Designing a minibinder against silkworm profilin

How does a small helical protein settle onto a surface where greasy side chains lie right beside positive charges? This site on profilin, an actin-binding protein from Bombyx mori, sets leucine, isoleucine and tyrosine among arginine and lysine, on strands bordered by helices and loops. A binder has to cover the nonpolar parts without leaving the polar groups cut off from both water and a partner. Nothing here is measured: every structure and every outcome is computed.

The target sequence is: MSWQDYVDKQLMASRCVTKAAIAGHDGNVWAKSEGFEISKDEVAKIVAGFENESLLTSGGVTIAGTRYIYLSGTDHIIRAKLGKVGVHCMKTQQAVVISLYEEPIQPQQAASVVEKLGEYLITCGY

The starting binder is: RKLNVSKEEAEEFLEEHGDEFEDLVEDNRLYLFGEDGEGMDEEAYEEMYERTFELFYVQFKELLQ

Backbone model:
């Protein structure tokens, strides 16, 4: 299964996220859904935010040019929201899974899909 | 209270931005407790609510205006 297959078949096909990407910790995007214009700099800042929450509380979470309000996080989860659009990111050993979801998709639905993939990637050494 | 924000300041802020704040609280509530409210009691809800306000207020006052 390619990185694009993970985005398309496990994230997008679930209908629990509206945009998705998988990237390396250096910010390089390995695969993304169509039209999701997330940048390397945006990914790199998200990755840094897992270890330094003040980056997120001071700058929010910027994805595809939109700044979302940082909502909560752990060492491997970042959540943010702006209006009806939510953000759920999960960091793995080598990757970060980044997703957007929109109402009526609920936060736990997006979290479940993203975290299930992220946990699988961890078992694979990613 | 973890912020240096008076009760009056918080109330004024929420009068103007309460709809946005309520969206954030609802997202956190659904993430933490689900639609069924699993594990939610008054203390857990208040902790989530106050943390959500703290994060929103700081970010809004410094970055999102």
């Amino acid at each position: 299964m390619s990185w694009q297959d993970y985005v398309d078949k496990q994230l997008m096909a679930s209908r629990c996220v509206t945009k998705a990407a998988i990237a390396g910790h250096d910010g390089n995007v390995w695969a993304k859904s169509e039209g999701f214009e997330i940048s390397k700099d945006e990914v790199a800042k998200i990755v840094a935010g897992f270890e330094n929450e003040s980056l997120l509380t001071s700058g929010g979470v910027t994805i595809a040019g939109t700044r979302y309000i940082y909502l909560s996080g752990t060492d491997h989860i970042i959540r943010a929201k702006l209006g009806k659009v939510g953000v759920h990111c999960m960091k793995t050993q080598q990757a970060v899974v980044i997703s957007l979801y929109e109402e009526p998709i609920q936060p736990q639905q997006a979290a479940s899909v993203v975290e299930k993939l992220g946990e699988y990637l961890i078992t694979c050494g990613y | 209270r973890k912020l240096n924000v008076s009760k009056e300041e918080a109330e004024e802020f929420l009068e103007e931005h309460g709809d946005e704040f309520e969206d954030l609280v609802e997202d956190n509530r659904l993430y933490l407790f689900g639609e069924d409210g699993e594990g939610m009691d008054e203390e857990a809800y208040e902790e989530m609510y106050e943390r959500t306000f703290e994060l929103f207020y700081v970010q809004f006052k410094e970055l999102l205006q």

Replacements always refer to the binder, which meets the target mainly through two helices. Each step is compared with the baseline, the best design up to that point.

Step 1. Binder L30, in the first helix, rests against target P107 and makes a backbone hydrogen bond to Q108. In the model, does L30T tighten or loosen the complex? Prediction: Neither; the complex is about as stable, and the baseline stays. Threonine keeps the backbone bond but gives up the P107 contact, which suggests that leucine's bulk adds little here.

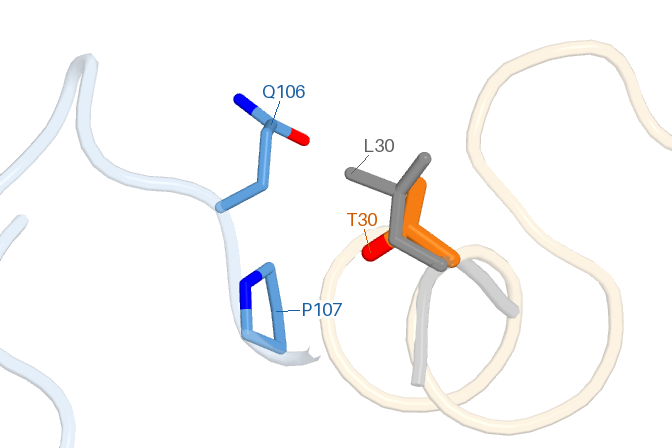
L30T beside target Q106 and P107, with the old side chain in gray, the new one in orange and target residues in blue. The close-ups each come from a single predicted structure, whose polar contacts are dashed; only those that persist from model to model count as bonds in the text.

Step 2. Binder Y31, also in the first helix, lies against target R79, H88 and A111, and hydrogen bonds to E115 and, through the backbone, to Q108. Is Y31A expected to weaken or strengthen the binder's grip? Prediction: Neither, the grip is essentially unchanged, and tyrosine stays. Alanine retains only the R79 contact, while contacts along the second helix shift. The ring appears to contribute less than its many neighbors would suggest.

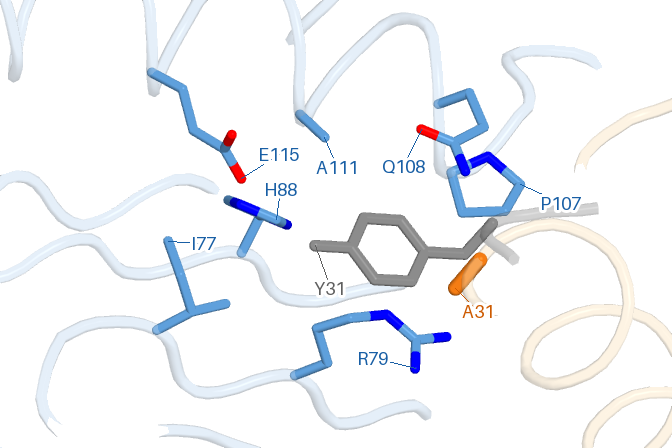
Y31A with target R79, H88, Q108, A111 and E115.

Step 3. Return to binder L30, with its contact to target P107 and backbone bond to Q108. Is the L30P variant predicted to bind more tightly or more loosely than the baseline? Prediction: More loosely, so it is set aside. Proline only grazes those residues, and binder positions 30 and 31 both lose their backbone bonds to Q108. Since threonine is tolerated, the likely trouble is backbone geometry: proline lacks an amide hydrogen and tends to distort a helix.

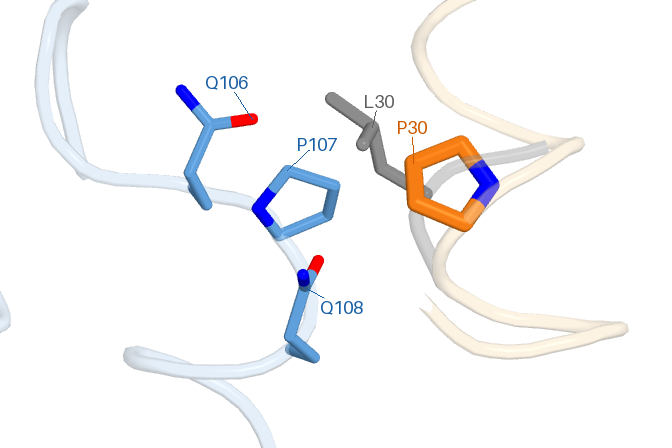
L30P with target Q106, P107 and Q108.

Step 4. Binder D27, in the first helix, forms salt bridges with target R79 and K81, hydrogen bonds to Y101, and touches L71 and P107. Does D27I tighten or loosen the modelled complex? Prediction: It loosens the complex, and aspartate stays. Isoleucine still meets target L71, K81 and P107, but the salt bridges and hydrogen bond vanish. Nonpolar contact probably cannot repay the cost of leaving those positive charges without a partner.

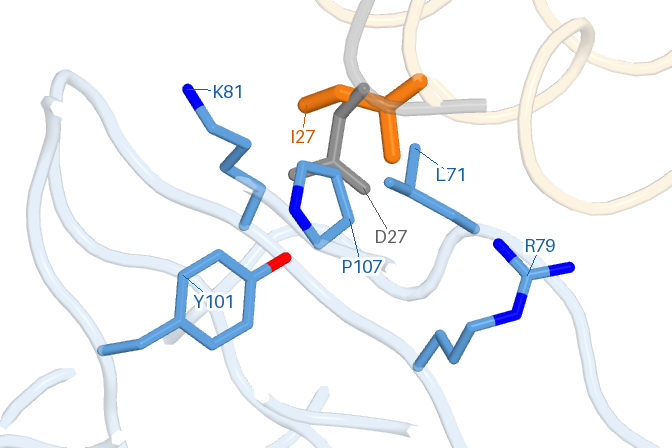
D27I among target L71, R79, K81, Y101 and P107.

Step 5. In the second helix, binder Q59 lies across target T57, I69 and Y70 and hydrogen bonds to the Y70 backbone. Does Q59D weaken or strengthen the computed grip? Prediction: It weakens it, and the baseline stands. Aspartate still touches target I69, and both it and binder E62 form salt bridges with target R67, but its links to T57 and Y70 are gone. The new charge pairs seem a poor substitute for an amide that reaches the strand's backbone.

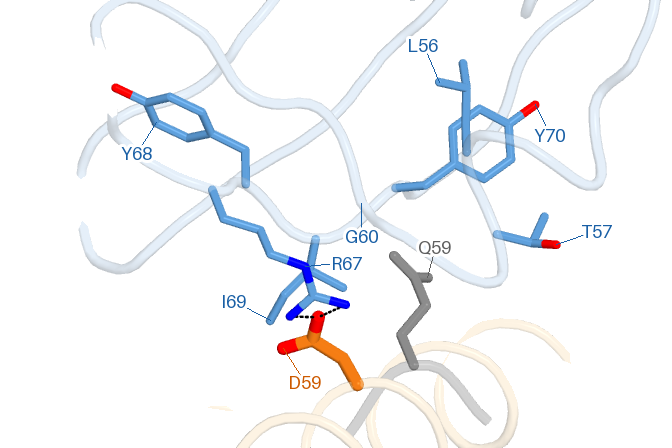
Q59D with target T57, R67, I69 and Y70.

Step 6. Leucine is closer in size to binder Q59, the residue that spans target T57, I69 and Y70. Would you expect the Q59L variant to bind more tightly or more loosely than the baseline? Prediction: More loosely, so glutamine stays. Leucine settles against target G59, G60 and I69. Like aspartate, its side chain cannot donate a hydrogen bond to the Y70 backbone, a plausible common cause for both results.

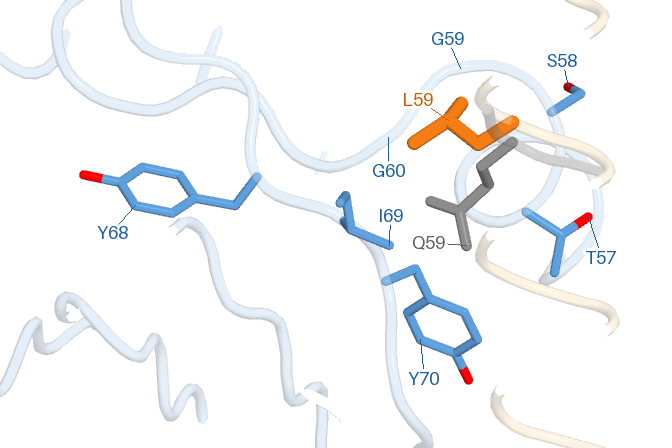
Q59L with target T57, G59, G60, I69 and Y70.

Step 7. Binder L64, near the end of the second helix, has no lasting contact with the target. In the model, does L64Y tighten or loosen the complex? Prediction: Neither, and the baseline is kept. Tyrosine finds no regular partner either, so its larger ring presumably has nothing to add at the interface.

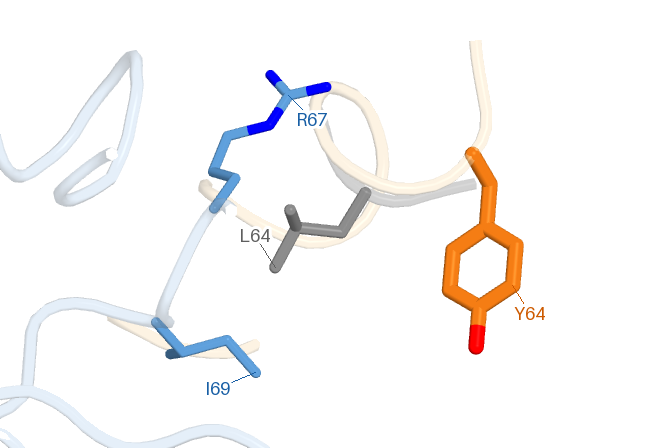
L64Y with target R67 and I69.

Step 8. Binder D23, in the first helix, only brushes target K81. Is D23L expected to weaken or strengthen the grip? Prediction: It strengthens it greatly, and D23L joins the baseline. Leucine lies against G83 in a target loop. Elsewhere, binder L55 trades target Y70 for T57, and binder Y31 loses its bond to target E115. Glycine leaves the loop's backbone open to close approach, and leucine may cover it more cheaply than a charge that must shed water. Leucine also favors a helix more than aspartate does, which may add to the gain.

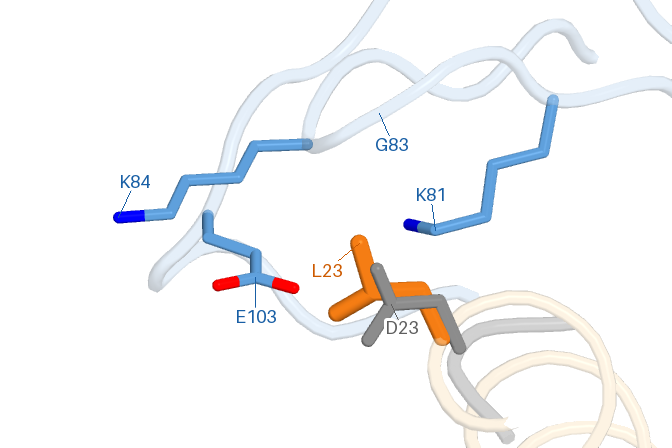
D23L with target K81, G83, K84 and E103.

Step 9. Binder E35, in the loop between the helices, makes glancing contact with target Q106. Is the E35L variant predicted to bind more tightly or more loosely than the new baseline? Prediction: Far more loosely, and it is dropped. The variant cannot be placed reliably on the target, so there are no new contacts to interpret. The faint original contact does not explain so large an effect.

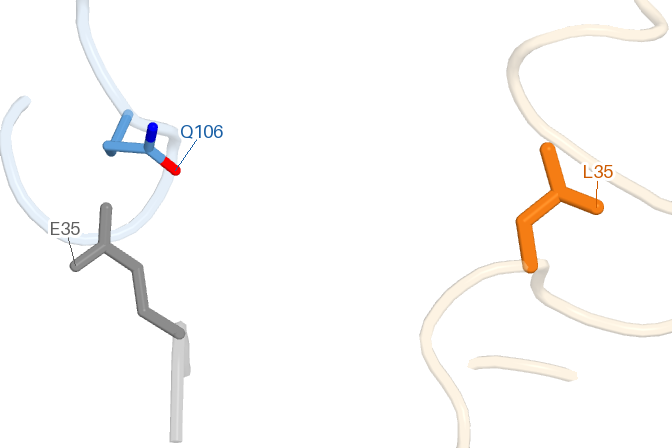
E35L laid onto the earlier design's pose, beside target Q106.

Step 10. Binder N28, in the first helix, touches target L71 and hydrogen bonds to R79. Does N28Q tighten or loosen the modelled complex? Prediction: It tightens the complex, and N28Q is carried forward with D23L. Glutamine keeps both interactions and adds a hydrogen bond to target S72, although binder D27 slips off target L71. The extra methylene group probably lets the amide span partners on neighboring strands.

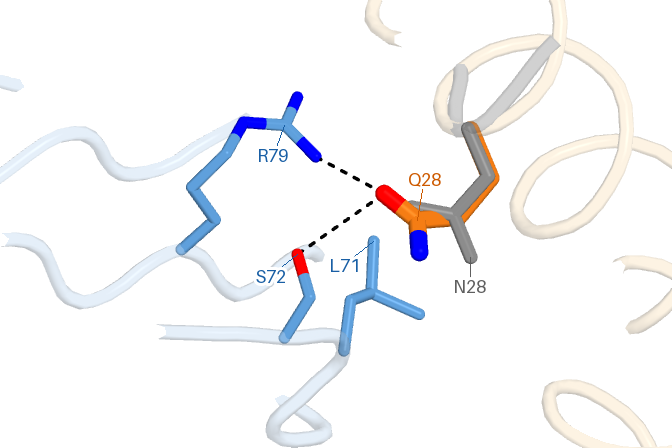
N28Q with target L71, S72 and R79.

Step 11. Binder D27 still pairs with target R79 and K81, bonds to Y101 and touches P107. Does D27F weaken or strengthen the computed grip? Prediction: It weakens it, so aspartate remains. The ring contacts target L71, K81, G86, Y101 and P107 but makes none of the polar bonds. Binder E20 and L23 also lose hold of target G83, and binder Q28 swaps target S72 for the L71 backbone. Losing the charge is again the likely cost, perhaps compounded by crowding.

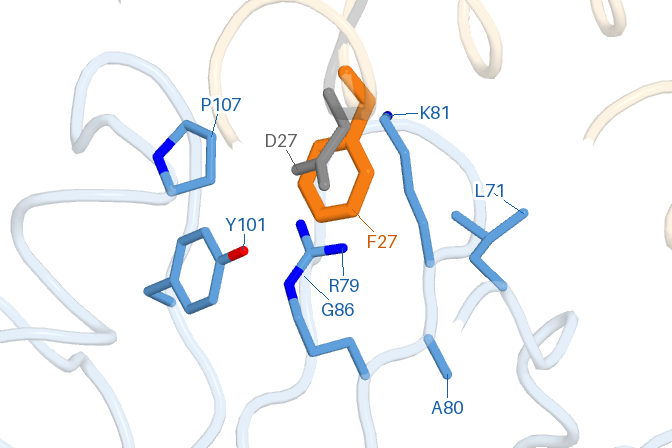
D27F among target L71, R79, K81, G86, Y101 and P107.

Step 12. Binder Q28 leans on target L71 while bonding to S72 and R79. Would you expect the Q28T variant to bind more tightly or more loosely than the baseline? Prediction: More loosely, and glutamine is retained. Threonine makes neither hydrogen bond and hardly reaches L71. Being polar is apparently not enough when the side chain is too short.

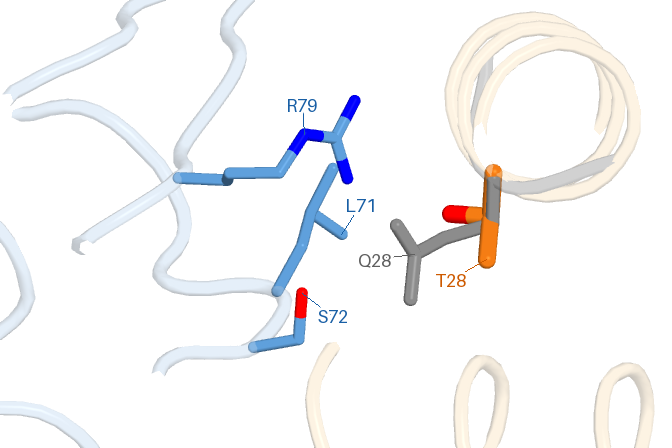
Q28T with target L71, S72 and R79.

Step 13. Binder D41, in the loop, has no persistent target contact, while binder E62, in the second helix, rests against target S58. In the model, does D41T/E62D tighten or loosen the complex? Prediction: It tightens the complex, and both replacements enter the baseline. T41 still has no target partner, but D62 forms a salt bridge and a backbone hydrogen bond with target R67. Binder L55 and F60 also gain contacts with target Y70 and I69, respectively. The R67 pairing is a plausible explanation, but neither replacement is tested alone, so neither can take the credit.

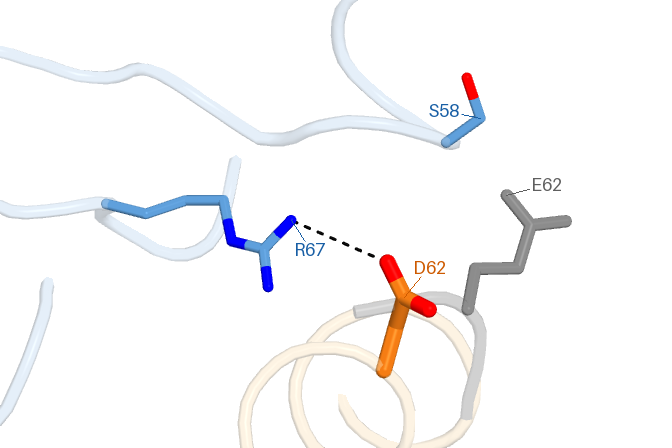
E62D with target S58 and R67.

Step 14. In the second helix, binder L55 covers target T57, Y70 and L71, and binder L63 meets target R67 and L82. Is L55N/L63M expected to weaken or strengthen the grip? Prediction: Neither, the grip is much the same, and the pair is not adopted. Methionine keeps the contacts at 63, while asparagine exchanges the packing at 55 for a hydrogen bond to the target L71 backbone. That may be an even trade, though the two replacements could also offset each other.

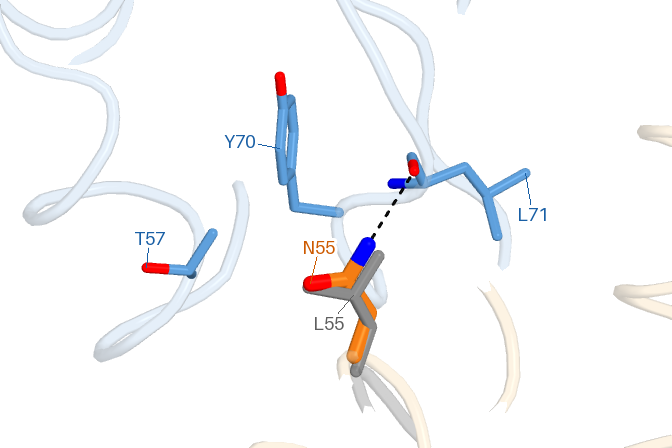
L55N with target T57, Y70 and L71.

Step 15. In the current baseline, binder E35 both touches target Q106 and hydrogen bonds to it. Is the E35Q variant predicted to bind more tightly or more loosely? Prediction: Neither; it binds about as well, and glutamate stays. Glutamine keeps the contact without the hydrogen bond, so neither that bond nor the charge seems essential. Set beside E35L, this hints that the loop position needs polarity more than a particular interaction.

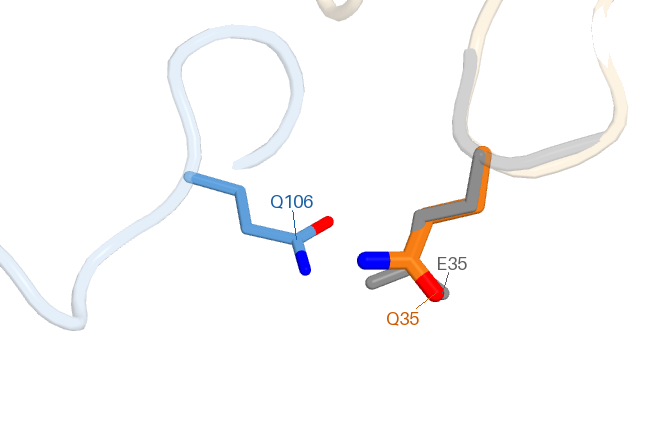
E35Q beside target Q106.

Step 16. From the first helix, binder E20 hydrogen bonds to the backbone of target G83, and binder L23 lies against the same glycine. Does E20V/L23E tighten or loosen the modelled complex? Prediction: It loosens the complex, so neither is kept. V20 merely skims target I69, and E23 makes only faint contact with target K81 and G83. Binder L30, Y31 and L55 lose contacts as well. The result fits a preference for leucine over an acid at 23, but the lost bond at 20 may share the blame.

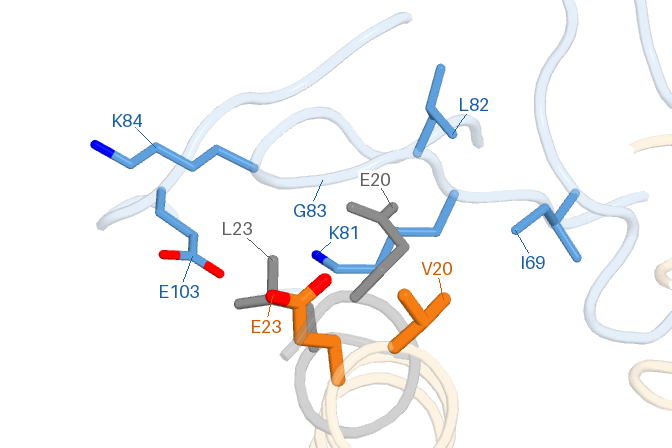
E20V/L23E with target I69, K81, G83 and K84.

Step 17. Consider binder D27 again, with its salt bridges to target R79 and K81 and its bond to Y101. Does D27P weaken or strengthen the computed grip? Prediction: It weakens it, and the baseline holds. Proline touches target K81 and P107 without the polar bonds, and binder Q28 loses target L71 and S72. Helix distortion may contribute, but the simplest reading is that isoleucine, phenylalanine and proline all lack the carboxylate.

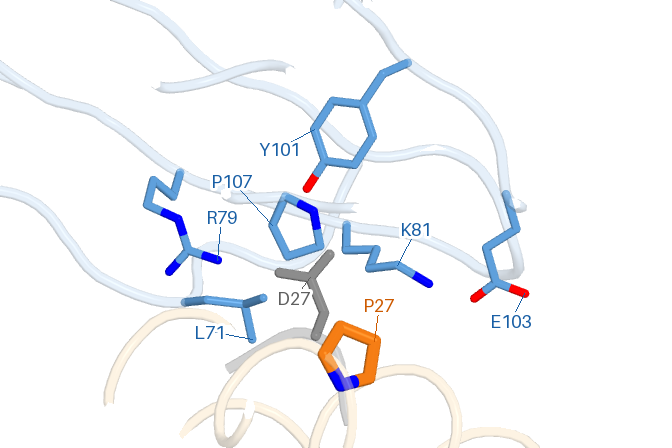
D27P with target R79, K81, Y101 and P107.

Step 18. Binder Q28 touches target L71 and bonds to S72 and R79, while binder E35 bonds to target Q106. Would you expect the Q28F/E35K variant to bind more tightly or more loosely than the baseline? Prediction: More loosely, and the pair is set aside. Phenylalanine rests on target S72 and lysine on target Q106, with no hydrogen bonds from either. The earlier Q28T result makes the missing amide at 28 a likely cause, though the charge reversal at 35 cannot be ruled out.

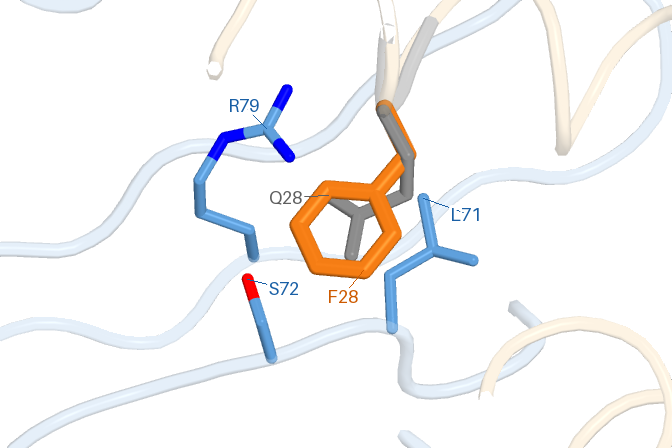
Q28F with target L71, S72 and R79.

Step 19. In the second helix, binder F60 touches target I69, and binder L63 sits against target R67 and L82. In the model, does F60L/L63I tighten or loosen the complex? Prediction: Neither; it is about as stable, and the baseline stays. L60 has no regular target contact, I63 keeps only target R67, and binder L55 loses target Y70. These nonpolar contacts appear to leave some room for variation.

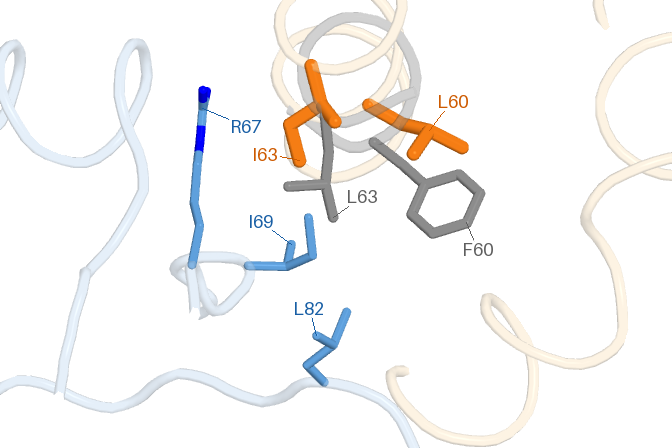
F60L/L63I with target R67, I69 and L82.

The best design overall is the baseline set in step 13, carrying D23L/N28Q/D41T/E62D. It is predicted to bind far better than the start, and its interface is modelled with confidence.

Its sequence is: RKLNVSKEEAEEFLEEHGDEFELLVEDQRLYLFGEDGEGMTEEAYEEMYERTFELFYVQFKDLLQ

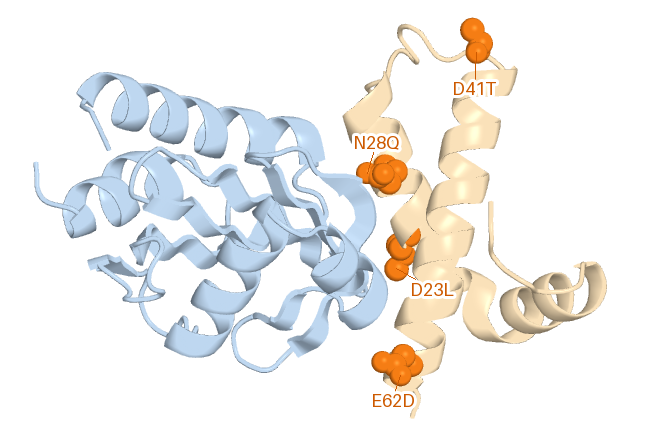
The whole final complex, with the target in pale blue, the binder in pale orange and the side chains that differ from the start as orange spheres.

So what does this target want from a binder? On the first helix, the predictions favor aspartate at 27 to pair with target R79 and K81 and bond to Y101, and glutamine at 28 to reach both target S72 and R79. They favor leucine over an acid at 23, against the target G83 loop that binder E20 also holds. On the second helix, they favor glutamine at 59, which bonds to the target Y70 backbone. Aspartate at 62, facing target R67, is supported only in combination with threonine at 41.

The predictions are more tolerant at binder positions 30, 31, 55, 60, 63 and 64, at least for the replacements tried other than proline. They argue against proline at 27 or 30, nonpolar side chains at 27, a short side chain at 28, losing the amide at 59, and leucine at loop position 35. Overall, they favor keeping polar groups wherever the target offers a well-placed partner, giving those groups the length to reach, and putting nonpolar cover over the target's exposed glycine, G83.